# Reading an Antibody Interface, One Mutation at a Time

The target is a PEGA domain-containing protein from Candidatus Rokubacteria bacterium.

Target sequence: MSYVIVRFVEPREVYIDDQAQGSNLAASGKPRALFVGAGVHTFRLGGAADVDPPTQKLDVPERPILDPFSVAFHKC

Starting antibody Fv, with each chain numbered sequentially from its first residue: VH: EVQLQQSGGELAKPGASVKMSCKSSGYTSTHDKMHWAKQAAGAGLEWIGYIQPGTGGTAYNAAFKGKATLAADKSSSTAYMAAAALTSEDSAVYYCARDKHNALDYWGQGTTLTVSS VL: DVLMTQAPLTLPVSLGDQASISCRSSQADPYNLLNLFLEWYLQKPGQSPALLIYKASNRFSGVPDRFSGSGSGTDFTLKISRVEAEDLGVYYCFQSLQFPFTFGGGTKLEIK

Modelled complex:
Amino acid sequence: MSYVIVRFVEPREVYIDDQAQGSNLAASGKPRALFVGAGVHTFRLGGAADVDPPTQKLDVPERPILDPFSVAFHKC
Amino acid sequence: EVQLQQSGGELAKPGASVKMSCKSSGYTSTHDKMHWAKQAAGAGLEWIGYIQPGTGGTAYNAAFKGKATLAADKSSSTAYMAAAALTSEDSAVYYCARDKHNALDYWGQGTTLTVSS
Amino acid sequence: DVLMTQAPLTLPVSLGDQASISCRSSQADPYNLLNLFLEWYLQKPGQSPALLIYKASNRFSGVPDRFSGSGSGTDFTLKISRVEAEDLGVYYCFQSLQFPFTFGGGTKLEIK
Repeated sequence: MSYVIVRFVEPREVYIDDQAQGSNLAASGKPRALFVGAGVHTFRLGGAADVDPPTQKLDVPERPILDPFSVAFHKC
Repeated sequence: EVQLQQSGGELAKPGASVKMSCKSSGYTSTHDKMHWAKQAAGAGLEWIGYIQPGTGGTAYNAAFKGKATLAADKSSSTAYMAAAALTSEDSAVYYCARDKHNALDYWGQGTTLTVSS
Repeated sequence: DVLMTQAPLTLPVSLGDQASISCRSSQADPYNLLNLFLEWYLQKPGQSPALLIYKASNRFSGVPDRFSGSGSGTDFTLKISRVEAEDLGVYYCFQSLQFPFTFGGGTKLEIK
């Protein structure tokens, strides 16, 4: 099992393997740790089509909540 | 103990291609991203992109799309950066750096590329 | 692209002085996220860059406590309380909040 954070300049719905995970940010405004199985996952963001790359396929290692694996996107 | 050993310096003619390597030791993870950065003489650092060796997944700085190609051979723990259509502006030291904990905690020694006229 | 502007470009000091280096982002940070993805690197003469500070204020393993980082929003500072000869080199800030990741232009710390 693993924890992941998604880096983006603003809040966006995160999709992992096409399943909605909620926002990349918690209500506090801080990055939200998403809980997923270790292994290969495809990440994308919801909302406007202004995200580059549009998807990322990454092999997620086992990571505890205090040392999450990270995925970053660019706002076009 | 963690080491990133980069390939030796390259001298190339304009228009040529080169491929440099970054061999990792002291850890076995294929999940950690390997980043690449450029430092031209007398200049600062410029991020090129990364590769995740386990998947071959890449991300690029748009300024280097079409110039740089990142690859990895997980069986040899080696990441590669190829650069094509070389010009004198590509002359620089190129670094690889490991991203394990969301920071570039270990860097290779650098590979110097010199593109002559 | 996010431009990270460092000041000063060259910082001459005497050994034992305090040094202060600034780094500013060109992009507004209304969600105050940049501090979580802001790092400082030192490149000593003839060496590769080495990680000093991550998450704006956390010292990396083995980094002396005379180094401290601070800041939030778009403005960040690296301070060295008492400069030693081993601290000389070029300091870079780095943002990894969004692609492309970008380095600051560098600040050369040198003996005056």

Every structure here, and every change in binding, comes from a computational model that scores predicted interfaces; nothing was measured in a laboratory.

## 1. Light Gln98→Ser + light Phe99→Leu

This variant changes two neighbours in CDR-L3, and it is predicted to leave the stability of the complex about the same. The baseline stays as it was. Gln98 rests against the target's Val9, while the smaller Ser98 makes only marginal contact there. Phe99 touches the target's Pro53 and Ala72, and its backbone hydrogen-bonds to His74. Leu99 keeps that hydrogen bond and Ala72, gives up Pro53, and gains Phe73 and His74. One plausible reading is that Leu, still hydrophobic, replaces about as much contact as the pair gives up.

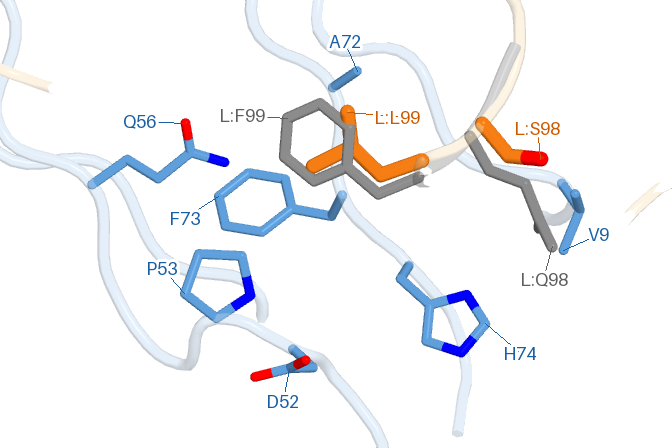
Light Gln98→Ser + light Phe99→Leu, with old side chains in gray, new ones in orange and target residues, including Ala72, Phe73 and His74, in blue. The close-ups each come from a single predicted structure, whose polar contacts are dashed; a bond that most other predictions lack is treated as absent in the text.

## 2. Heavy Asn102→Leu + light Phe37→Gln

One mutation is in CDR-H3 and the other in CDR-L1, and together they are predicted to destabilize the complex. Neither is kept. Heavy Asn102 lies against the target's Arg7 and hydrogen-bonds to it, and also to the backbone of Pro68. Light Phe37 covers the target's Ile5 and Arg7. The model cannot place either replacement reliably. The swaps run in opposite directions: Leu cannot make the side-chain hydrogen bonds of Asn, and polar Gln is a poorer match than Phe for Ile5. That probably contributes, but the pair cannot be split into separate costs.

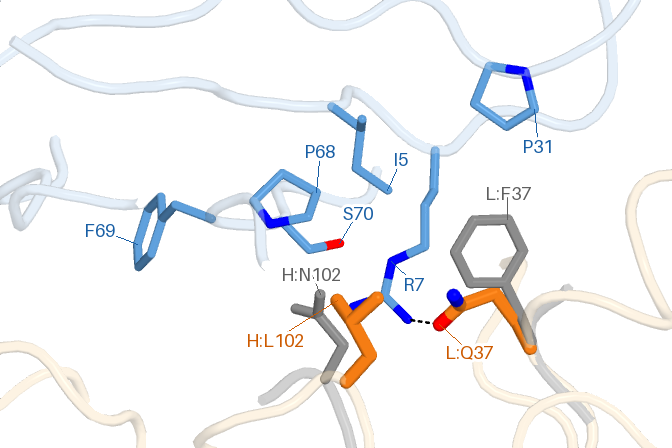
Heavy Asn102→Leu + light Phe37→Gln, shown near the target's Ile5, Arg7 and Pro68.

## 3. Heavy Lys33→Tyr + light Phe99→Tyr

This variant puts a Tyr in CDR-H1 and another in CDR-L3, and it is predicted to stabilize the complex by a large margin. Both mutations are carried forward into a new baseline. Heavy residue 33 touches the target's Phe69 and hydrogen-bonds to the backbone of Ser70, as Lys and as Tyr. Light Tyr99 keeps its backbone hydrogen bond to His74, adds a side-chain hydrogen bond to the backbone of Ala72, and trades contact with Pro53 for contact with His74. Tyr combines an aromatic ring with a polar hydroxyl, which may suit both spots, though the two contributions remain unseparated. Some contacts disappear elsewhere, including the hydrogen bond from heavy Tyr50 to the target's Gln56.

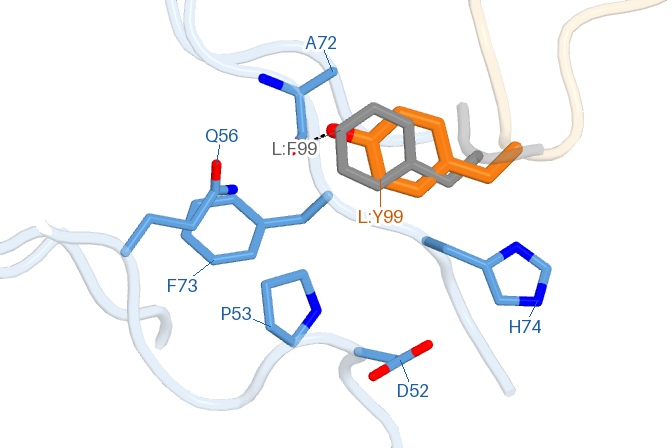
Light Phe99→Tyr, shown near the target's Pro53, Ala72 and His74.

## 4. Heavy Gln52→Asp + light Tyr31→Phe

Here a CDR-H2 mutation joins one in CDR-L1, and the complex is predicted to be strongly destabilized. The baseline does not change. Heavy Gln52 sits against the target's Leu58 and Asp59 and hydrogen-bonds to the backbone of Asp59. Light Tyr31 lies on Glu10 and Pro11. In the variant, neither new residue has a position the model trusts. Asp52 would bring a negative charge toward the target's own Asp59, so repulsion is a likely part of the problem. Light Tyr31→Phe only removes a hydroxyl, but its share of the loss is unknown.

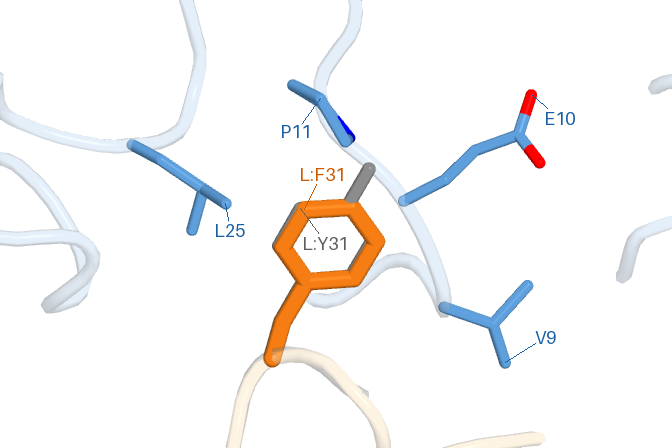
Light Tyr31→Phe, shown near the target's Glu10, Pro11 and Leu25.

## 5. Heavy Tyr33→Ser + light Tyr31→Phe

This variant pairs the same light-chain mutation with a much smaller residue in CDR-H1. It, too, is predicted to destabilize the complex strongly, and it is set aside. Heavy Tyr33 contacts the target's Phe69 and hydrogen-bonds to the backbone of Ser70; Ser33 holds no lasting contact with the target. Light Phe31, by contrast, keeps Glu10 and Pro11 and adds Leu25. The contacts therefore point toward heavy position 33, where Ser is probably too small to replace the aromatic ring, but the pairing leaves that unproven.

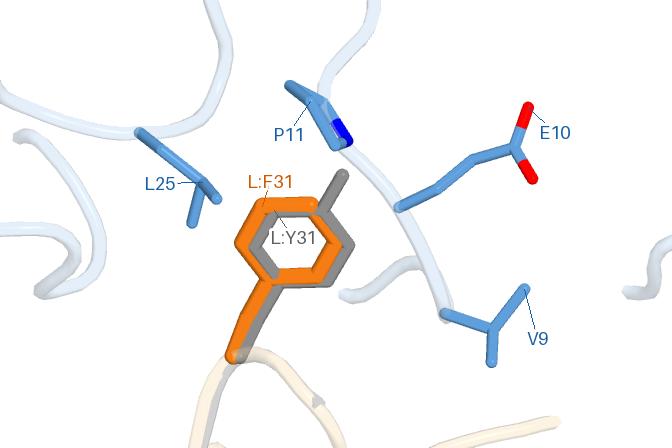
Light Tyr31→Phe, shown near the target's Glu10, Pro11 and Leu25.

## 6. Light Leu33→Met

This single mutation in CDR-L1 is predicted to destabilize the complex by a large margin, so Leu33 stays. In the baseline, Leu33 touches the target's Val9 and Leu25. Met33 keeps Leu25 and reaches Pro31, but loses Val9. Nearby in CDR-L3, Leu97 also lets go of Val9, and Gln98 loses His74. Met is hydrophobic like Leu, so polarity does not explain the drop; losing the contacts around Val9 may be part of it.

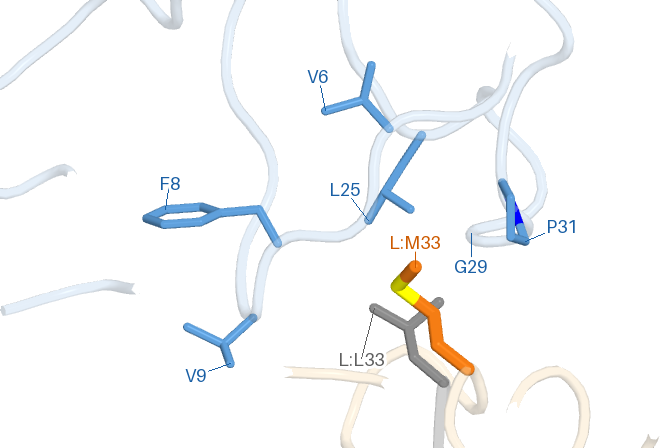
Light Leu33→Met, shown near the target's Val9, Leu25 and Pro31.

## 7. Heavy Gln52→Ile

CDR-H2 position 52 now changes alone, and the variant is predicted to destabilize the complex strongly. Gln52 remains in the baseline. Gln52 contacts the target's Leu58 and Asp59 and hydrogen-bonds to the backbone of Asp59. Ile52 shifts to Pro61 and Phe69 instead. It finds hydrophobic neighbours, but its side chain cannot form a hydrogen bond, and that loss is a reasonable explanation for the result.

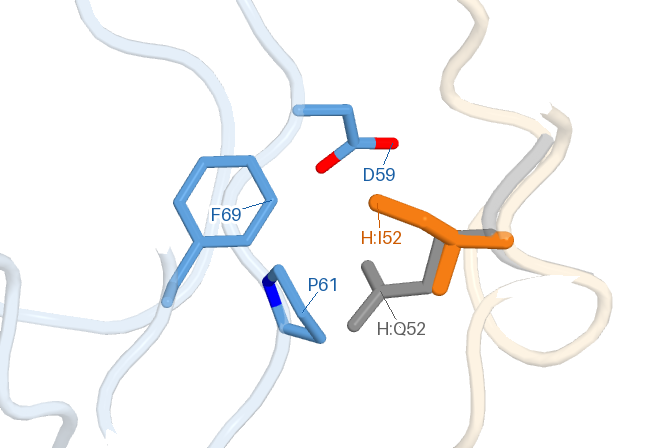
Heavy Gln52→Ile, with the old binder laid onto the new pose, near the target's Asp59, Pro61 and Phe69.

## 8. Light Leu33→Trp

Back at the CDR-L1 position tried with Met, the much larger Trp is also predicted to destabilize the complex strongly. The baseline keeps Leu33. Trp33 touches the target's Arg7, Leu25 and Pro31, more residues than Leu33 does, yet it misses Val9. Light Leu97 loses Val9 as well, and Gln98 loses His74. The same losses accompany Met, so contact around Val9 appears to matter more than the number of residues touched.

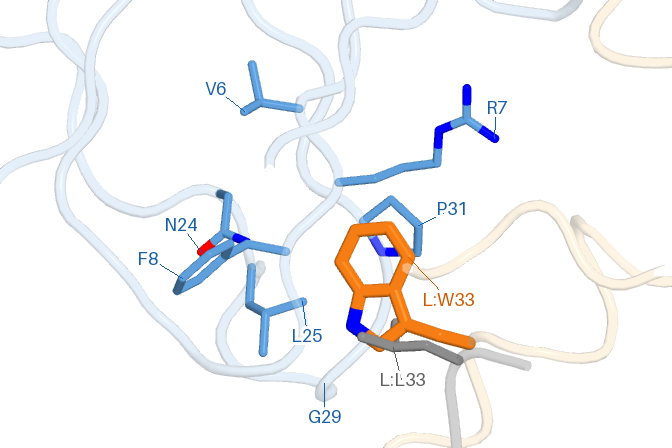
Light Leu33→Trp, shown near the target's Arg7, Leu25 and Pro31.

## 9. Light Asn32→Ile + light Leu36→Asn

Both mutations are in CDR-L1, and the variant is predicted to destabilize the complex by a large margin. Neither is adopted. Asn32 has no lasting contact with the target, while Leu36 rests on the target's Pro31. Neither new side chain is placed with any certainty. Asn36 is polar where Leu met a hydrophobic proline, a probable mismatch, but Ile32 could also be disturbing the loop.

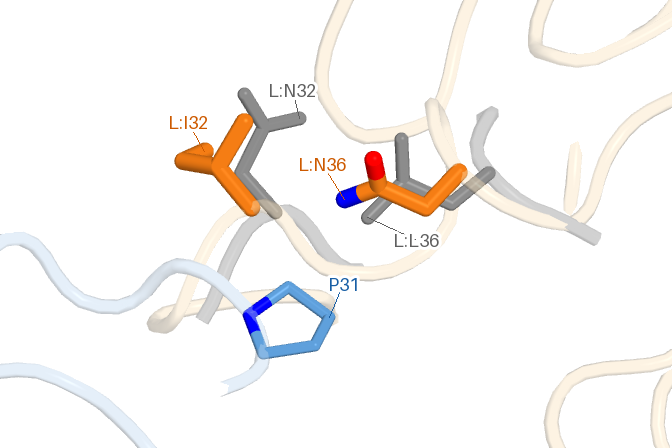
Light Asn32→Ile + light Leu36→Asn, shown near the target's Pro31.

## 10. Light Gln27→Val

Gln27 lies in CDR-L1 and has no lasting contact with the target; neither does Val27. Even so, this single mutation is predicted to destabilize the complex strongly, and Gln27 is retained. The changes appear elsewhere. Light Leu97 loses the target's Val9, light Gln98 loses His74, and the backbone of heavy Lys100 loses its hydrogen bond to Arg63. Meanwhile, heavy Asn102 gains contact with Arg7 and a hydrogen bond to Ser70. These mixed shifts do not clearly explain so large an effect.

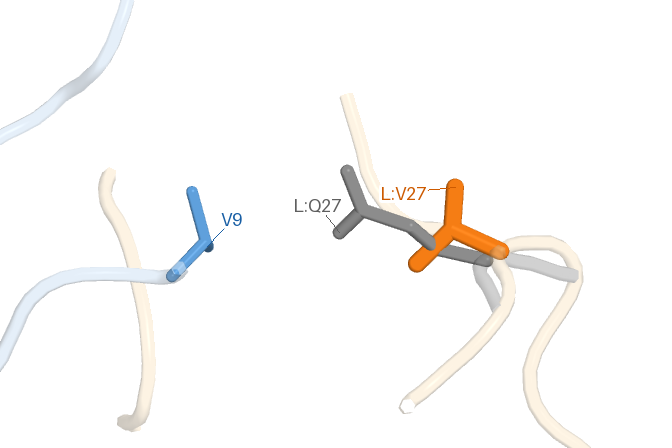
Light Gln27→Val, shown near the target's Val9.

## 11. Heavy Tyr50→Phe + light Ser96→Arg

This variant alters CDR-H2 and CDR-L3 together and is predicted to destabilize the complex strongly. The baseline is unchanged. Heavy Tyr50 makes only slight contact with the target's Gln56 and Ala72. Light Ser96 does more, hydrogen-bonding to the target's Arg7 through both its backbone and its side chain. The model gives no dependable placement for either new residue. Putting a bulky, positive Arg beside the target's positive Arg7 probably invites repulsion, though the Tyr50 mutation may contribute too.

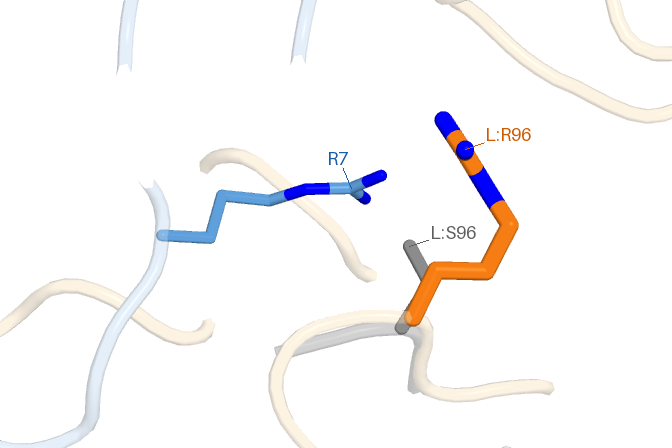
Light Ser96→Arg, shown near the target's Arg7.

## 12. Heavy Tyr33→Val

With CDR-H1 position 33 changed on its own, the complex is predicted to be destabilized by a large margin. Tyr33 stays. Val33 has no lasting contact with the target, so both the contact with Phe69 and the hydrogen bond to the backbone of Ser70 are gone. Heavy His31 also loses its hydrogen bond to Asp59, and light Tyr99 loses contacts with Ala72 and His74. Val has neither an aromatic ring nor a polar group, which likely accounts for the loss at position 33 itself.

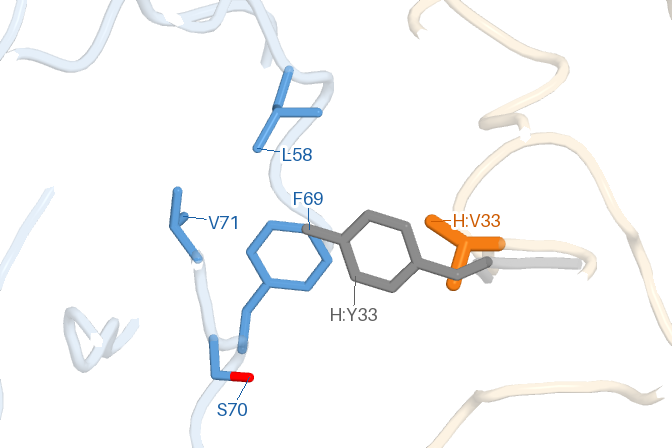
Heavy Tyr33→Val, shown near the target's Phe69 and Ser70.

## 13. Light Tyr99→Pro

This CDR-L3 mutation is predicted to stabilize the complex, a plain gain rather than a large one. Pro99 joins heavy Tyr33 in the new baseline. Tyr99 hydrogen-bonds to the backbone of the target's Ala72 and, through its own backbone, to His74. Pro99 makes neither bond, but it touches Ala72, Phe73 and His74, and light Phe101 regains contact with Ala72. Proline is more rigid than Tyr, so a better-held loop might offset the lost hydrogen bonds; the contacts alone do not settle it.

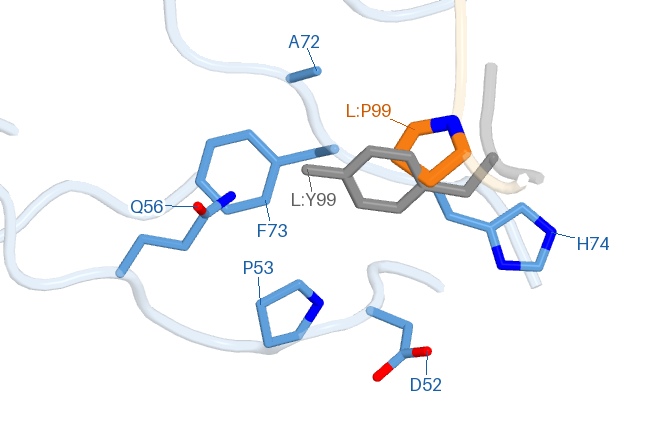
Light Tyr99→Pro, shown near the target's Ala72, Phe73 and His74.

## 14. Heavy Asp99→Glu + light Pro99→Tyr

This variant lengthens an acidic residue in CDR-H3 and returns Tyr to light position 99. It is predicted to destabilize the complex strongly, and the baseline holds. Heavy Asp99 is only marginally in contact with the target's Arg7, whereas Glu99 forms a salt bridge with it. Light Tyr99 recovers its hydrogen bonds to the backbone of Ala72 and to His74. Against these gains, the backbone of heavy Lys100 loses its hydrogen bond to Arg63, and light Phe101 loses Ala72. Returning Tyr merely undoes a plain gain, so the larger loss hints that Glu99 is costly despite its salt bridge.

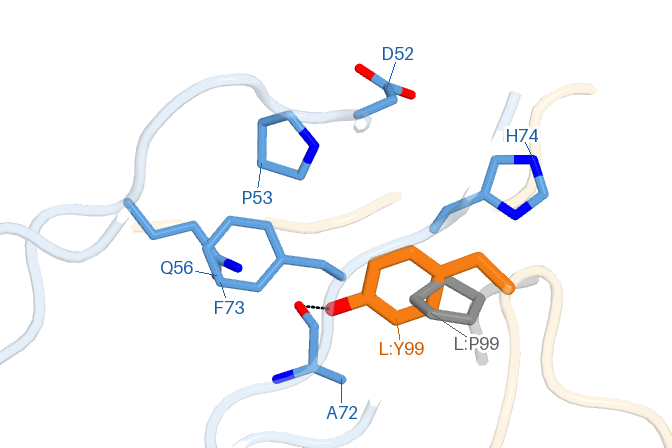
Light Pro99→Tyr, shown near the target's Ala72, Phe73 and His74.

## 15. Heavy Asp99→Glu + light Leu33→Met

The same CDR-H3 mutation now accompanies Met in CDR-L1, and the complex is again predicted to be strongly destabilized. Neither mutation is kept. Heavy Glu99 forms its salt bridge with the target's Arg7, but the backbone of heavy Lys100 loses its hydrogen bond to Arg63. Light Leu33 touches Val9, Leu25 and Pro31; Met33 holds only Leu25. That narrower contact probably hurts, in keeping with Met's poor showing alone, while the effect of Glu99 remains unisolated.

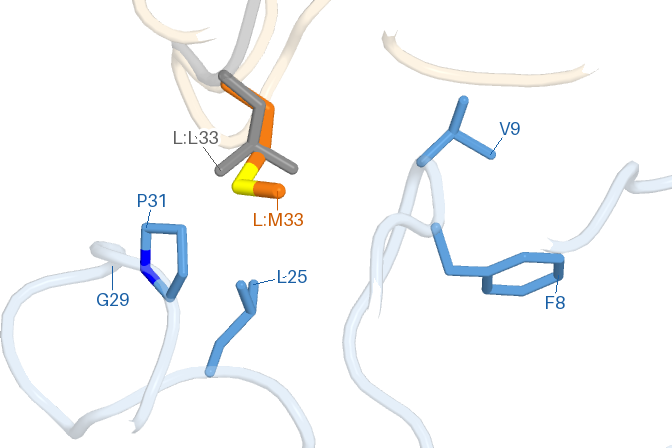
Light Leu33→Met, shown near the target's Val9, Leu25 and Pro31.

## The best design and what this target wants

The overall best carries heavy Lys33→Tyr + light Phe99→Pro, and is predicted to stabilize the complex by a large margin relative to the start.

Final design: VH: EVQLQQSGGELAKPGASVKMSCKSSGYTSTHDYMHWAKQAAGAGLEWIGYIQPGTGGTAYNAAFKGKATLAADKSSSTAYMAAAALTSEDSAVYYCARDKHNALDYWGQGTTLTVSS VL: DVLMTQAPLTLPVSLGDQASISCRSSQADPYNLLNLFLEWYLQKPGQSPALLIYKASNRFSGVPDRFSGSGSGTDFTLKISRVEAEDLGVYYCFQSLQPPFTFGGGTKLEIK

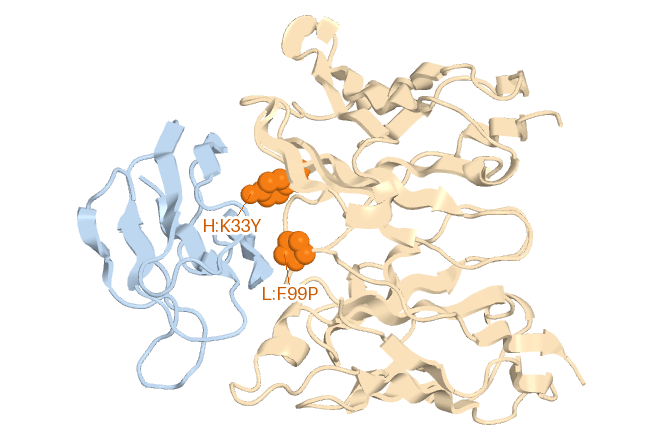
The whole final complex, with the target in pale blue, the binder in pale orange and the side chains that differ from the start as orange spheres.

The predictions favor a heavy chain with an aromatic, hydrogen-bonding Tyr33 facing the target's Phe69 and Ser70. Val fails there alone, and Ser fails in a pair. At heavy position 52, they favor a neutral, polar Gln that can bond to the backbone of Asp59; Ile loses that bond, and Asp does badly alongside another mutation.

On the light chain, Leu33 is the best residue tried against Val9, Leu25 and Pro31. Neither Met nor Trp substitutes for it, so hydrophobicity alone is not enough. At light position 99, compact Pro is favored over Tyr beside Ala72, Phe73 and His74, even with fewer hydrogen bonds.

Other lessons are more tentative because the mutations came in pairs. It seems prudent to keep heavy Asn102 and light Ser96 as small polar partners for Arg7, light Phe37 as an aromatic cover for Ile5 and Arg7, and light Leu36 as a hydrophobic contact for Pro31. Adding positive charge near Arg7 or negative charge near Asp59 looks risky. A new salt bridge is no guarantee either: heavy Glu99 gains one with Arg7 in two variants that both fare much worse. Finally, light Gln27 is a reminder that a residue without direct contact can still matter to the predicted complex.